The target is a DUF1893 domain-containing protein from Tissierellia, and the sequence used may be a single domain of it. Its site combines a helix, an adjoining loop and a stretch of strand, offering both charged and nonpolar side chains to an 82-residue minibinder.

Target sequence: MMDIELAKRYLEEKRLAIAVVKDGKLIFRSQDRGIKPMYILASQMKEQIKGSSVADRVIGKAAAMLSIYLEVKEVYGKLMSNKAVEILLENNIPYSYDDLSPYIENRDRTDICPVEKIALKAQTPEEFLAHLKEFLGY

Starting binder: MPSPSALDAKPTEAERKKLVAVYREFLDKATPKQQKIVFEIFVIYAGALVGNGKEGRALAKKGYTIEQLLEQFIEELKRRLQ

A model of the two together, with the target as the first chain:
Amino acid sequence: MMDIELAKRYLEEKRLAIAVVKDGKLIFRSQDRGIKPMYILASQMKEQIKGSSVADRVIGKAAAMLSIYLEVKEVYGKLMSNKAVEILLENNIPYSYDDLSPYIENRDRTDICPVEKIALKAQTPEEFLAHLKEFLGY
Amino acid sequence: MPSPSALDAKPTEAERKKLVAVYREFLDKATPKQQKIVFEIFVIYAGALVGNGKEGRALAKKGYTIEQLLEQFIEELKRRLQ
């Protein structure tokens, strides 16, 4: 079974928000639906995550930029934004999704998610990571 | 003799960047209503290039080369934005 298919299986069967598989093993999981799990990976586990397969319930530009920074092997988003597709394609990261949206909205669907607004302004994954650190208060 | 599928050949960095550059160019010129159309076409052709999505995979199975897909992407954008 491919790592991405295993990650997707964990995501659904364990009701996770994110599942990361490398070399056939689940190496990270979280039920936190925000960007904090990927921030933790980017800030603390980059070398362990390199070459892994990421399944997440929501992949917008923010999660895509962190996936690029982490040098993941491929990503799956149950929901993925067109901005995520754009930069994943440009940066040669294989991607798949169940559903697609022009952008990731806040929970009330009245505006773009605040983290996505930060990501839209960033030019590189490194720039985004720095802004995200400030936003999260770290 | 049928040509190898585009899915048998991985797109180069230049080919990926060209698809994205064309998309950005048309998106920048598009009205808000047209941006939805540009967005939808981009996702299909991006998916055809890398074998993703229902419509992308269907397009990829038609046996086009990557160069042909890029040309069709441009022509579809022009056609749909008229």

All structures and binding outcomes here are computed, and none is measured. Every replacement is in the binder, and each variant is compared with the current lead, initially the starting design. That design sets its first helix against the target's Glu86, Leu89, Glu90 and Asn92, while its second helix and the following loop span the target's Asn82, Val85, Tyr95 and Leu100.

With tyrosine 23 to arginine and phenylalanine 39 to histidine, predicted affinity is severely compromised. Tyr23 hydrogen-bonds to the target's Asn82 and rests against Glu86, while Phe39 covers Asn82 and Pro102. The variant has no reliable placement, so its new contacts are unknown.

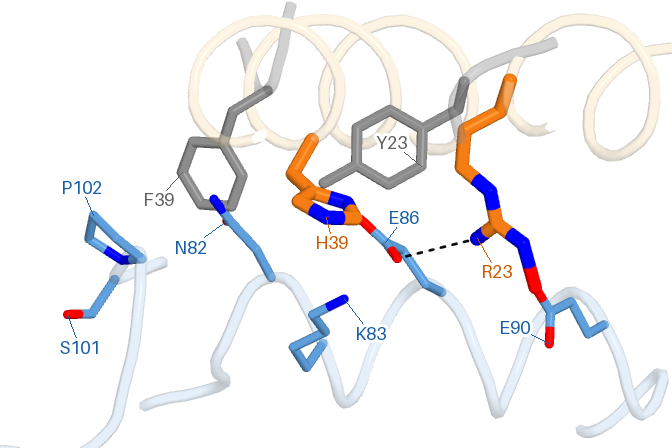
Tyrosine 23 to arginine and phenylalanine 39 to histidine near the target's Asn82, Glu86 and Pro102, with old side chains gray, new ones orange and target residues blue. The close-ups each come from a single predicted structure, whose polar contacts are dashed; only those that persist from model to model count as bonds in the text.

Modeled next are phenylalanine 39 to isoleucine and valine 43 to leucine, which appear to impair binding greatly. Ile39 only grazes the target's Asn82. Leu43 keeps the target's Leu100 and adds Val85, but the binder's Asn52 loses its hydrogen bond to the target's Tyr95 backbone. Reshaping the second helix may disturb the loop beyond it.

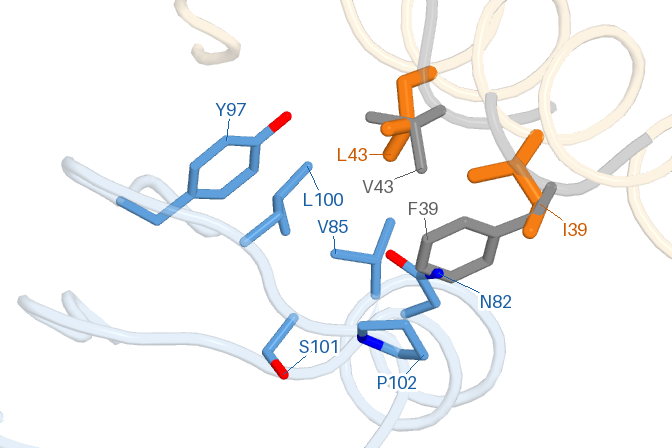
Phenylalanine 39 to isoleucine and valine 43 to leucine beside the target's Asn82, Val85 and Leu100.

For leucine 19 to proline with phenylalanine 39 to glutamate, predicted affinity falls sharply. Position 19 skims the target's Leu89 either way, and Glu39 keeps Asn82 but gives up Pro102. Proline lacks the backbone hydrogen a helix needs, so strain in the first helix is a plausible cause.

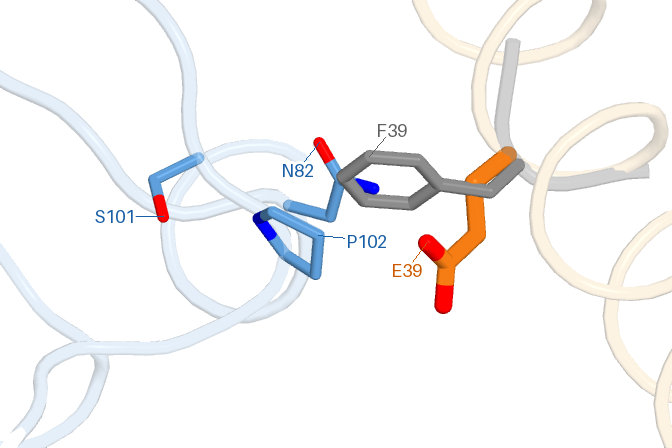
Phenylalanine 39 to glutamate near the target's Asn82 and Pro102.

If arginine 16 to valine and lysine 17 to arginine are tested together, they should come out far behind the current lead. Arg16 hydrogen-bonds to the target's Leu89 backbone and lies against Asn92. Valine touches Leu89 and Glu90 but cannot donate that bond, which may matter. Arg17 loses even lysine's faint contact with the target's Glu90.

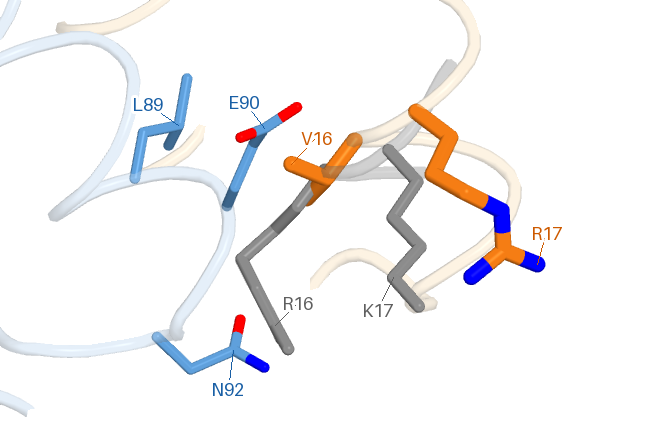
Arginine 16 to valine and lysine 17 to arginine by the target's Leu89, Glu90 and Asn92.

The form with phenylalanine 39 to threonine and phenylalanine 42 to isoleucine performs far worse than the current lead in the prediction. Phe42 spreads across the target's Asn82, Val85, Glu86 and Leu89. Smaller, branched side chains probably cover less of this helix, and no dependable complex emerges.

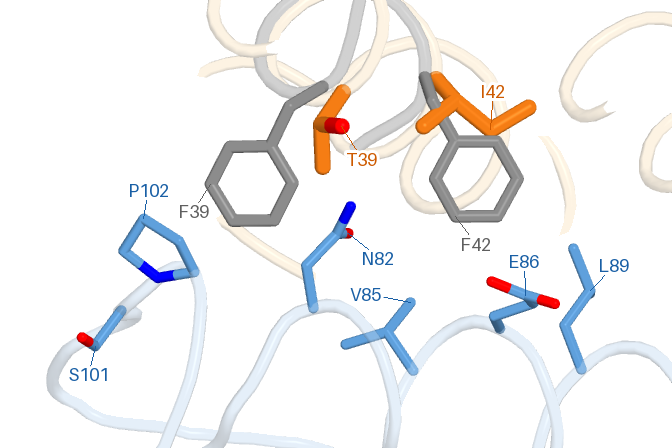
Phenylalanine 39 to threonine and phenylalanine 42 to isoleucine, laid onto the earlier design's pose near the target's Asn82, Val85 and Leu89.

With phenylalanine 42 to tyrosine and asparagine 52 to aspartate, binding would probably be much weaker. The binder's position becomes uncertain. Tyrosine brings a hydroxyl to a largely nonpolar contact, while aspartate lacks the amide donor that Asn52 may use on the target's Tyr95 backbone. Either could be responsible.

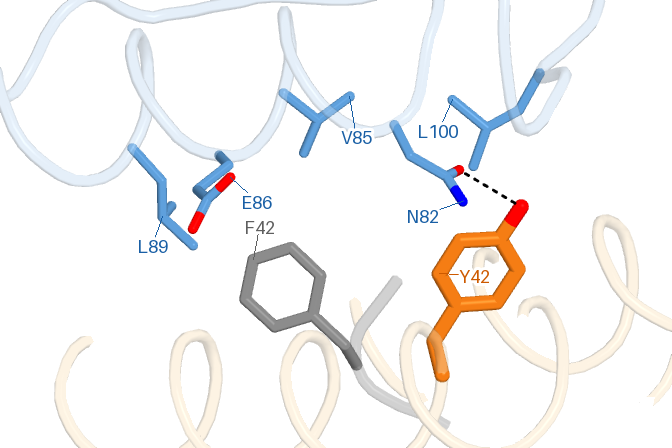
Phenylalanine 42 to tyrosine among the target's Val85, Glu86 and Leu89.

Under arginine 24 to histidine and alanine 46 to leucine, computed affinity is heavily compromised. Arg24 forms salt bridges with the target's Glu86 and Glu90, which a shorter, mostly neutral histidine is unlikely to reproduce. Ala46 sits just within reach of the target's Val85, Leu89 and Tyr95, where leucine might crowd. The model settles on no clear arrangement.

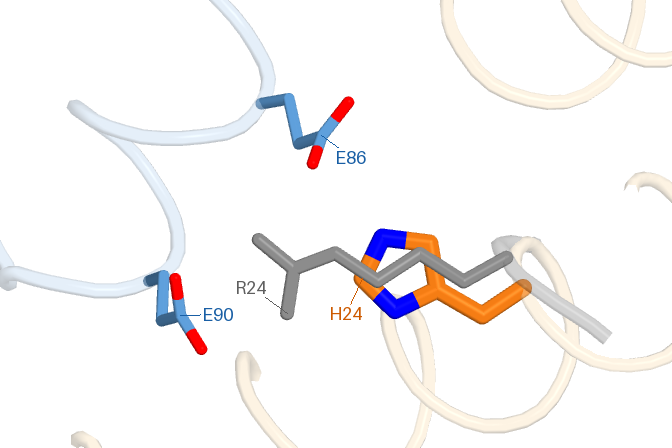
Arginine 24 to histidine, laid onto the earlier design's pose opposite the target's Glu86 and Glu90.

Serine 3 to lysine, leucine 27 to glutamate, phenylalanine 39 to glutamine and valine 50 to threonine together appear to enhance modeled binding. Thr50 keeps valine's contact with the target's Tyr95, and its hydroxyl adds a hydrogen bond. Glu27 forms a salt bridge with the target's Lys83, where leucine had no lasting contact, though it also approaches the similarly charged Glu86. Lys3 stays off the target, and Gln39 only brushes Asn82 and Pro102, so the ring there is dispensable in this combination. The binder's Arg16 gains a hydrogen bond to the target's Asn92, and the binder's Asn52 reaches Tyr97. The added polar pairings may explain the gain, though none is isolated. All four replacements carry forward.

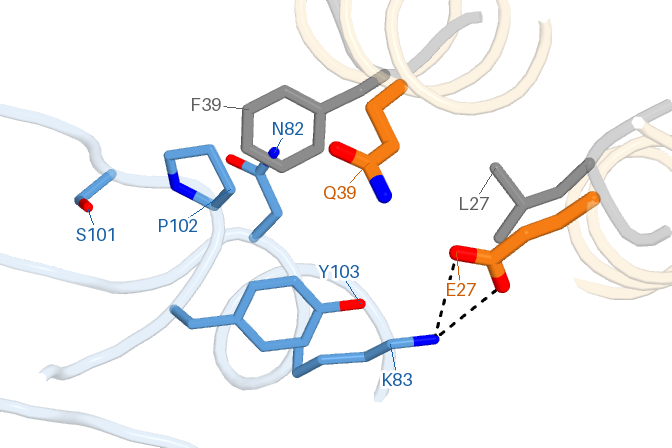
Leucine 27 to glutamate and phenylalanine 39 to glutamine near the target's Asn82, Lys83 and Pro102.

For valine 20 to lysine with phenylalanine 42 to arginine, expected affinity drops far below that of the new lead. Both original side chains give the target's helix a nonpolar surface to lie against. Despite the glutamates nearby, the charged pair yields no credible docking, perhaps because charge suits Val85 and Leu89 on the target poorly.

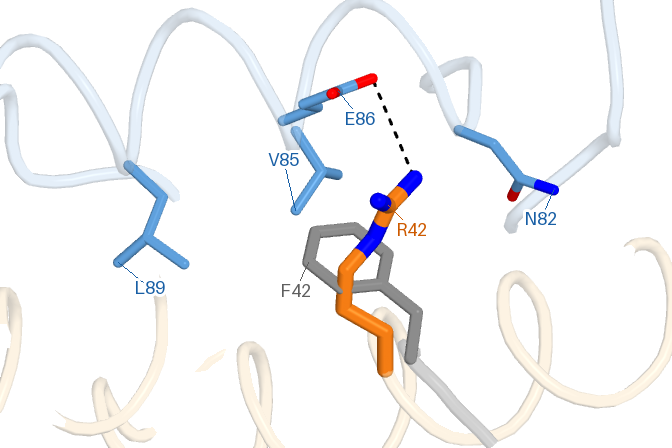
Phenylalanine 42 to arginine beside the target's Val85, Glu86 and Leu89.

A variant combining arginine 24 to glutamate, glutamate 27 to serine, threonine 50 to serine and asparagine 52 to histidine should finish far behind the current lead. Glu24 would face the target's Glu86 and Glu90 with a repelling charge, and Ser27 cannot form a salt bridge with Lys83. Both binder residues bonding to the target's Tyr95 also change. With the complex unresolved, these effects cannot be separated.

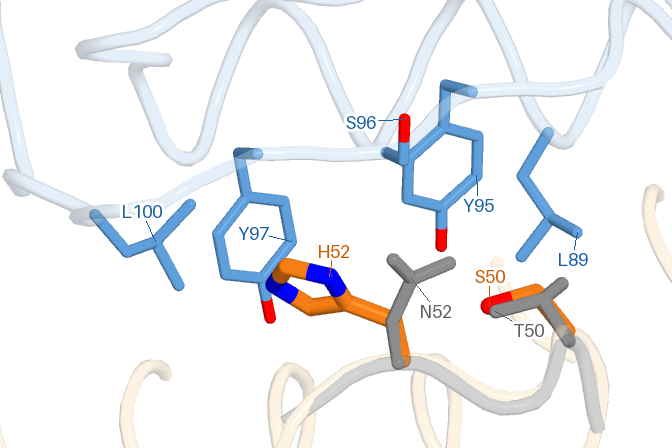
Threonine 50 to serine and asparagine 52 to histidine, laid onto the earlier design's pose by the target's Tyr95 and Tyr97.

The form with glutamate 15 to aspartate and arginine 16 to lysine is predicted to perform better than the current lead. Position 15 has no persistent target contact either way. Lys16 gives up the bond to the target's Leu89 backbone but still lies on that residue and hydrogen-bonds to Asn92, so the backbone bond is evidently optional. The binder's Glu13 now meets the target's Asn92, and Gln39 bonds to the target's Asn82, suggesting a small resettling. Both replacements are kept.

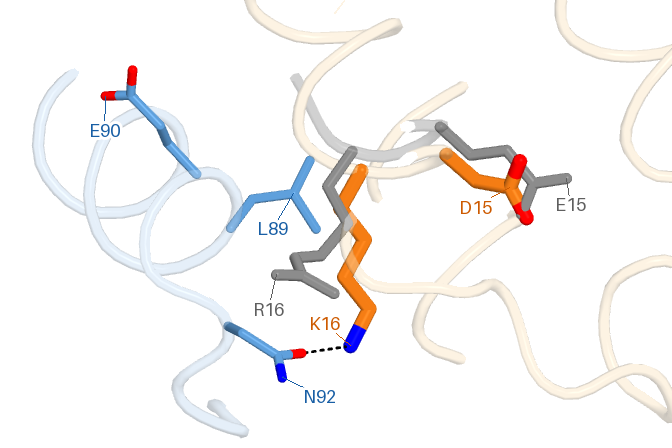
Glutamate 15 to aspartate and arginine 16 to lysine near the target's Leu89 and Asn92.

With lysine 16 to arginine and glutamate 27 to proline, binding would probably suffer badly. Arginine matches lysine's contacts with the target's Leu89 and Asn92, although the binder's Glu13 leaves Asn92. Pro27 abandons the salt bridge to the target's Lys83 and could distort the first helix, making it the likelier cause.

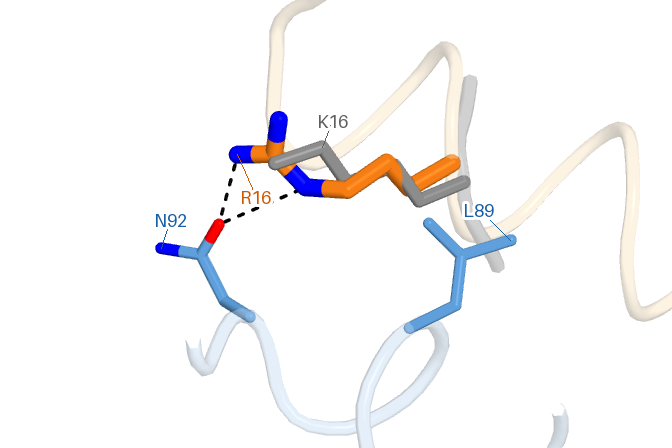
Lysine 16 to arginine by the target's Leu89 and Asn92.

Predicted affinity for arginine 24 to alanine with glutamate 27 to tyrosine is greatly compromised. The pair removes the charges that meet the target's Glu86, Glu90 and Lys83, and no trustworthy binding mode remains. This fits a need for Arg24, though tyrosine's bulk may contribute.

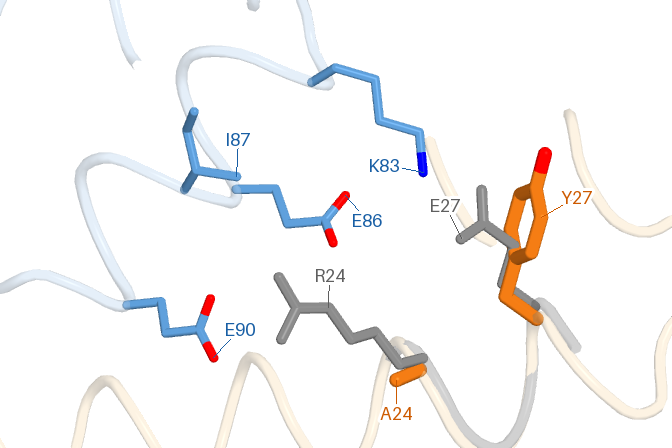
Arginine 24 to alanine and glutamate 27 to tyrosine, laid onto the earlier design's pose facing the target's Lys83, Glu86 and Glu90.

Phenylalanine 42 to lysine and threonine 50 to glutamine appear to impair modeled binding severely, leaving the placement in doubt. A flexible, charged chain probably cannot replace the ring over the target's Val85 and Leu89, and glutamine may be too long for threonine's fit against the target's Tyr95.

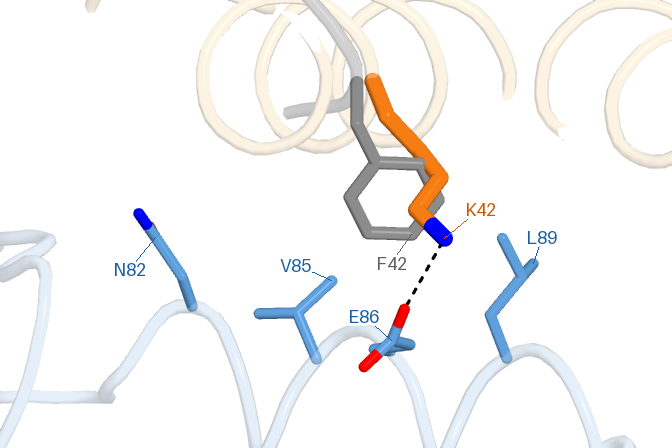
Phenylalanine 42 to lysine against the target's Val85, Glu86 and Leu89.

For lysine 16 to proline, arginine 24 to glutamine, valine 43 to isoleucine and asparagine 52 to leucine, computed affinity falls steeply. The side chains that make polar bonds to the target's Asn92, Glu86 and Glu90 are exchanged, as is the one at Tyr95's backbone, and extra bulk arrives by Leu100. No convincing complex is found, and no single cause stands out.

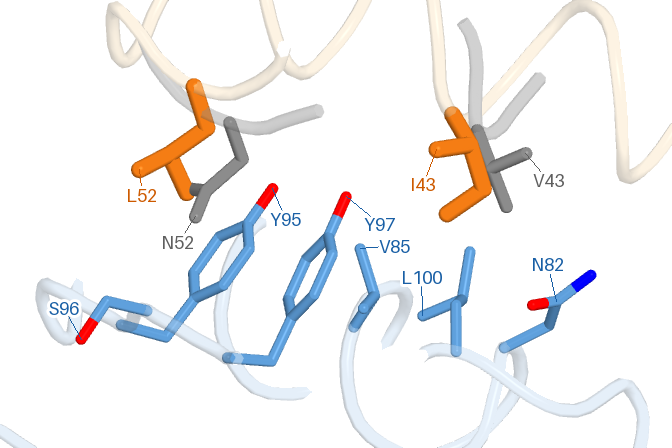
Valine 43 to isoleucine and asparagine 52 to leucine near the target's Tyr95, Tyr97 and Leu100.

If glutamate 27 to serine and glycine 53 to arginine are tested, they should trail the current lead. Ser27 loses the target's Lys83, and Arg53 loses glycine's slight touch on Tyr97. The binder's Lys54 and Glu55 gain hydrogen bonds to the target's Asp98 backbone and Tyr97 respectively, but Thr50 and Asn52 lose theirs to Tyr95. Removing a flexible glycine may rearrange the loop unfavorably.

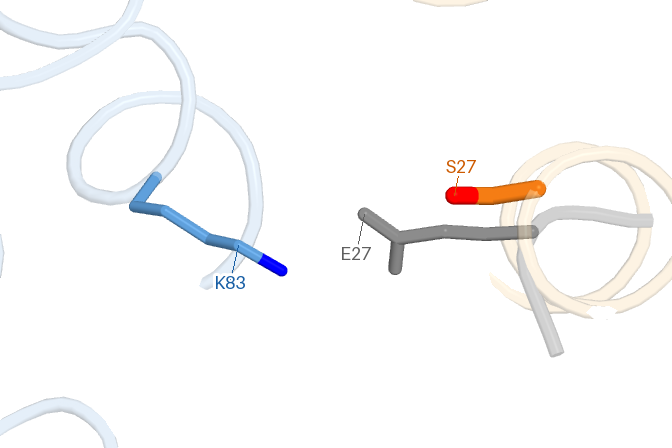
Glutamate 27 to serine near the target's Lys83.

The form with glutamate 13 to alanine and leucine 19 to methionine is expected to outperform the current lead. Ala13 still meets the target's Asn92, and Met19 settles against Leu89, which leucine only skimmed. The binder's Lys17 also comes to rest on the target's Glu90. Methionine's flexible reach plausibly improves the fit, and alanine favors a helix. Both replacements carry forward.

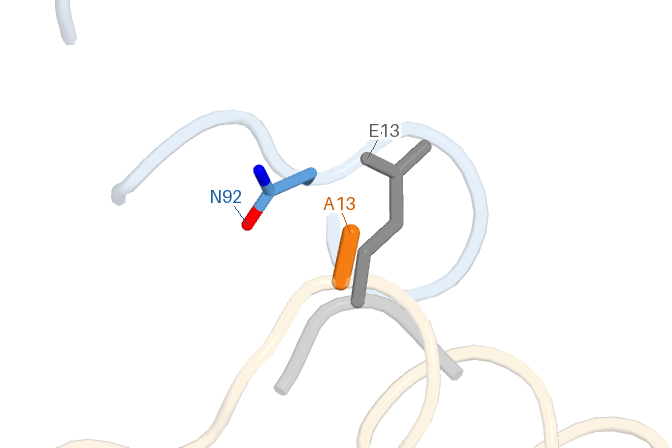
Glutamate 13 to alanine beside the target's Asn92.

With alanine 13 to serine and valine 20 to leucine, binding would probably be much poorer. Ser13 nearly leaves the target's Asn92, while Leu20 adds Glu86 to valine's contacts with Leu89 and Glu90. The binder's Gln39 gains contact with the target's Asn82, but Lys17, Thr50 and Asn52 lose their packing on the target's Glu90, Tyr95 and Tyr97 respectively. The larger leucine may tilt the binder.

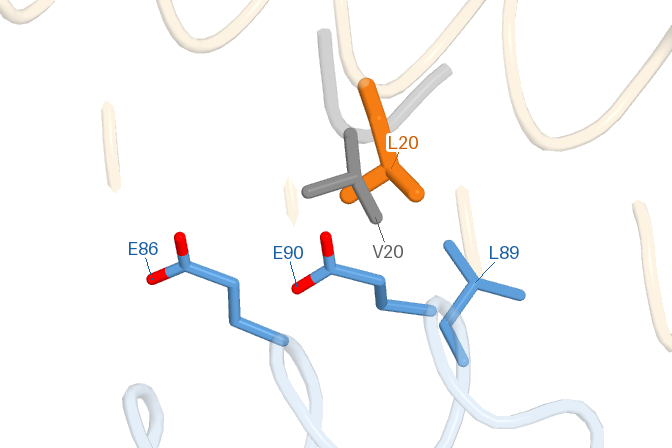
Valine 20 to leucine against the target's Glu86, Leu89 and Glu90.

The best design overall carries Lys3, Ala13, Asp15, Lys16, Met19, Glu27, Gln39 and Thr50. Its predicted binding is far better than that of the start, and its interface is modeled with confidence.

Final binder: MPKPSALDAKPTAADKKKMVAVYREFEDKATPKQQKIVQEIFVIYAGALTGNGKEGRALAKKGYTIEQLLEQFIEELKRRLQ

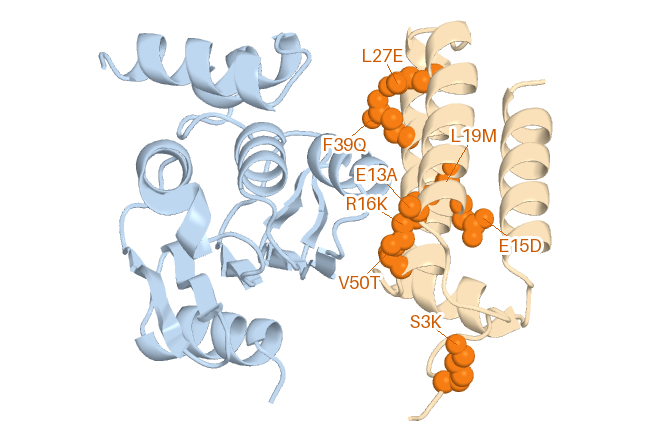
The whole final complex, with the target pale blue, the binder pale orange and side chains that differ from the start as orange spheres.

The predictions favor nonpolar cover for the target's Val85 and Leu89, supplied by the binder's Phe42, with Met19 and a compact Val20 also on Leu89. They favor the binder's Arg24 bridging the target's Glu86 and Glu90, with the binder's Tyr23 and Lys17 alongside. The target's Asn92 suits a long hydrogen-bond donor such as binder Lys16, and its Leu100 and Asn82 sit against the binder's small Val43. At the target's Tyr95, the preferred partners are the short polar Thr50 and Asn52, followed in the binder by a glycine. The binder's Glu27 and Gln39 are less certain contributors, since the final model retains neither the Lys83 salt bridge nor a firm contact from Gln39.

The predictions argue against proline in the first helix, extra bulk at binder positions 20, 43 and 46, and giving up the binder's Arg24, Phe42 or Asn52. Every variant that replaces one of those three loses a well-defined complex, although each also carries other replacements, so their individual importance remains an inference.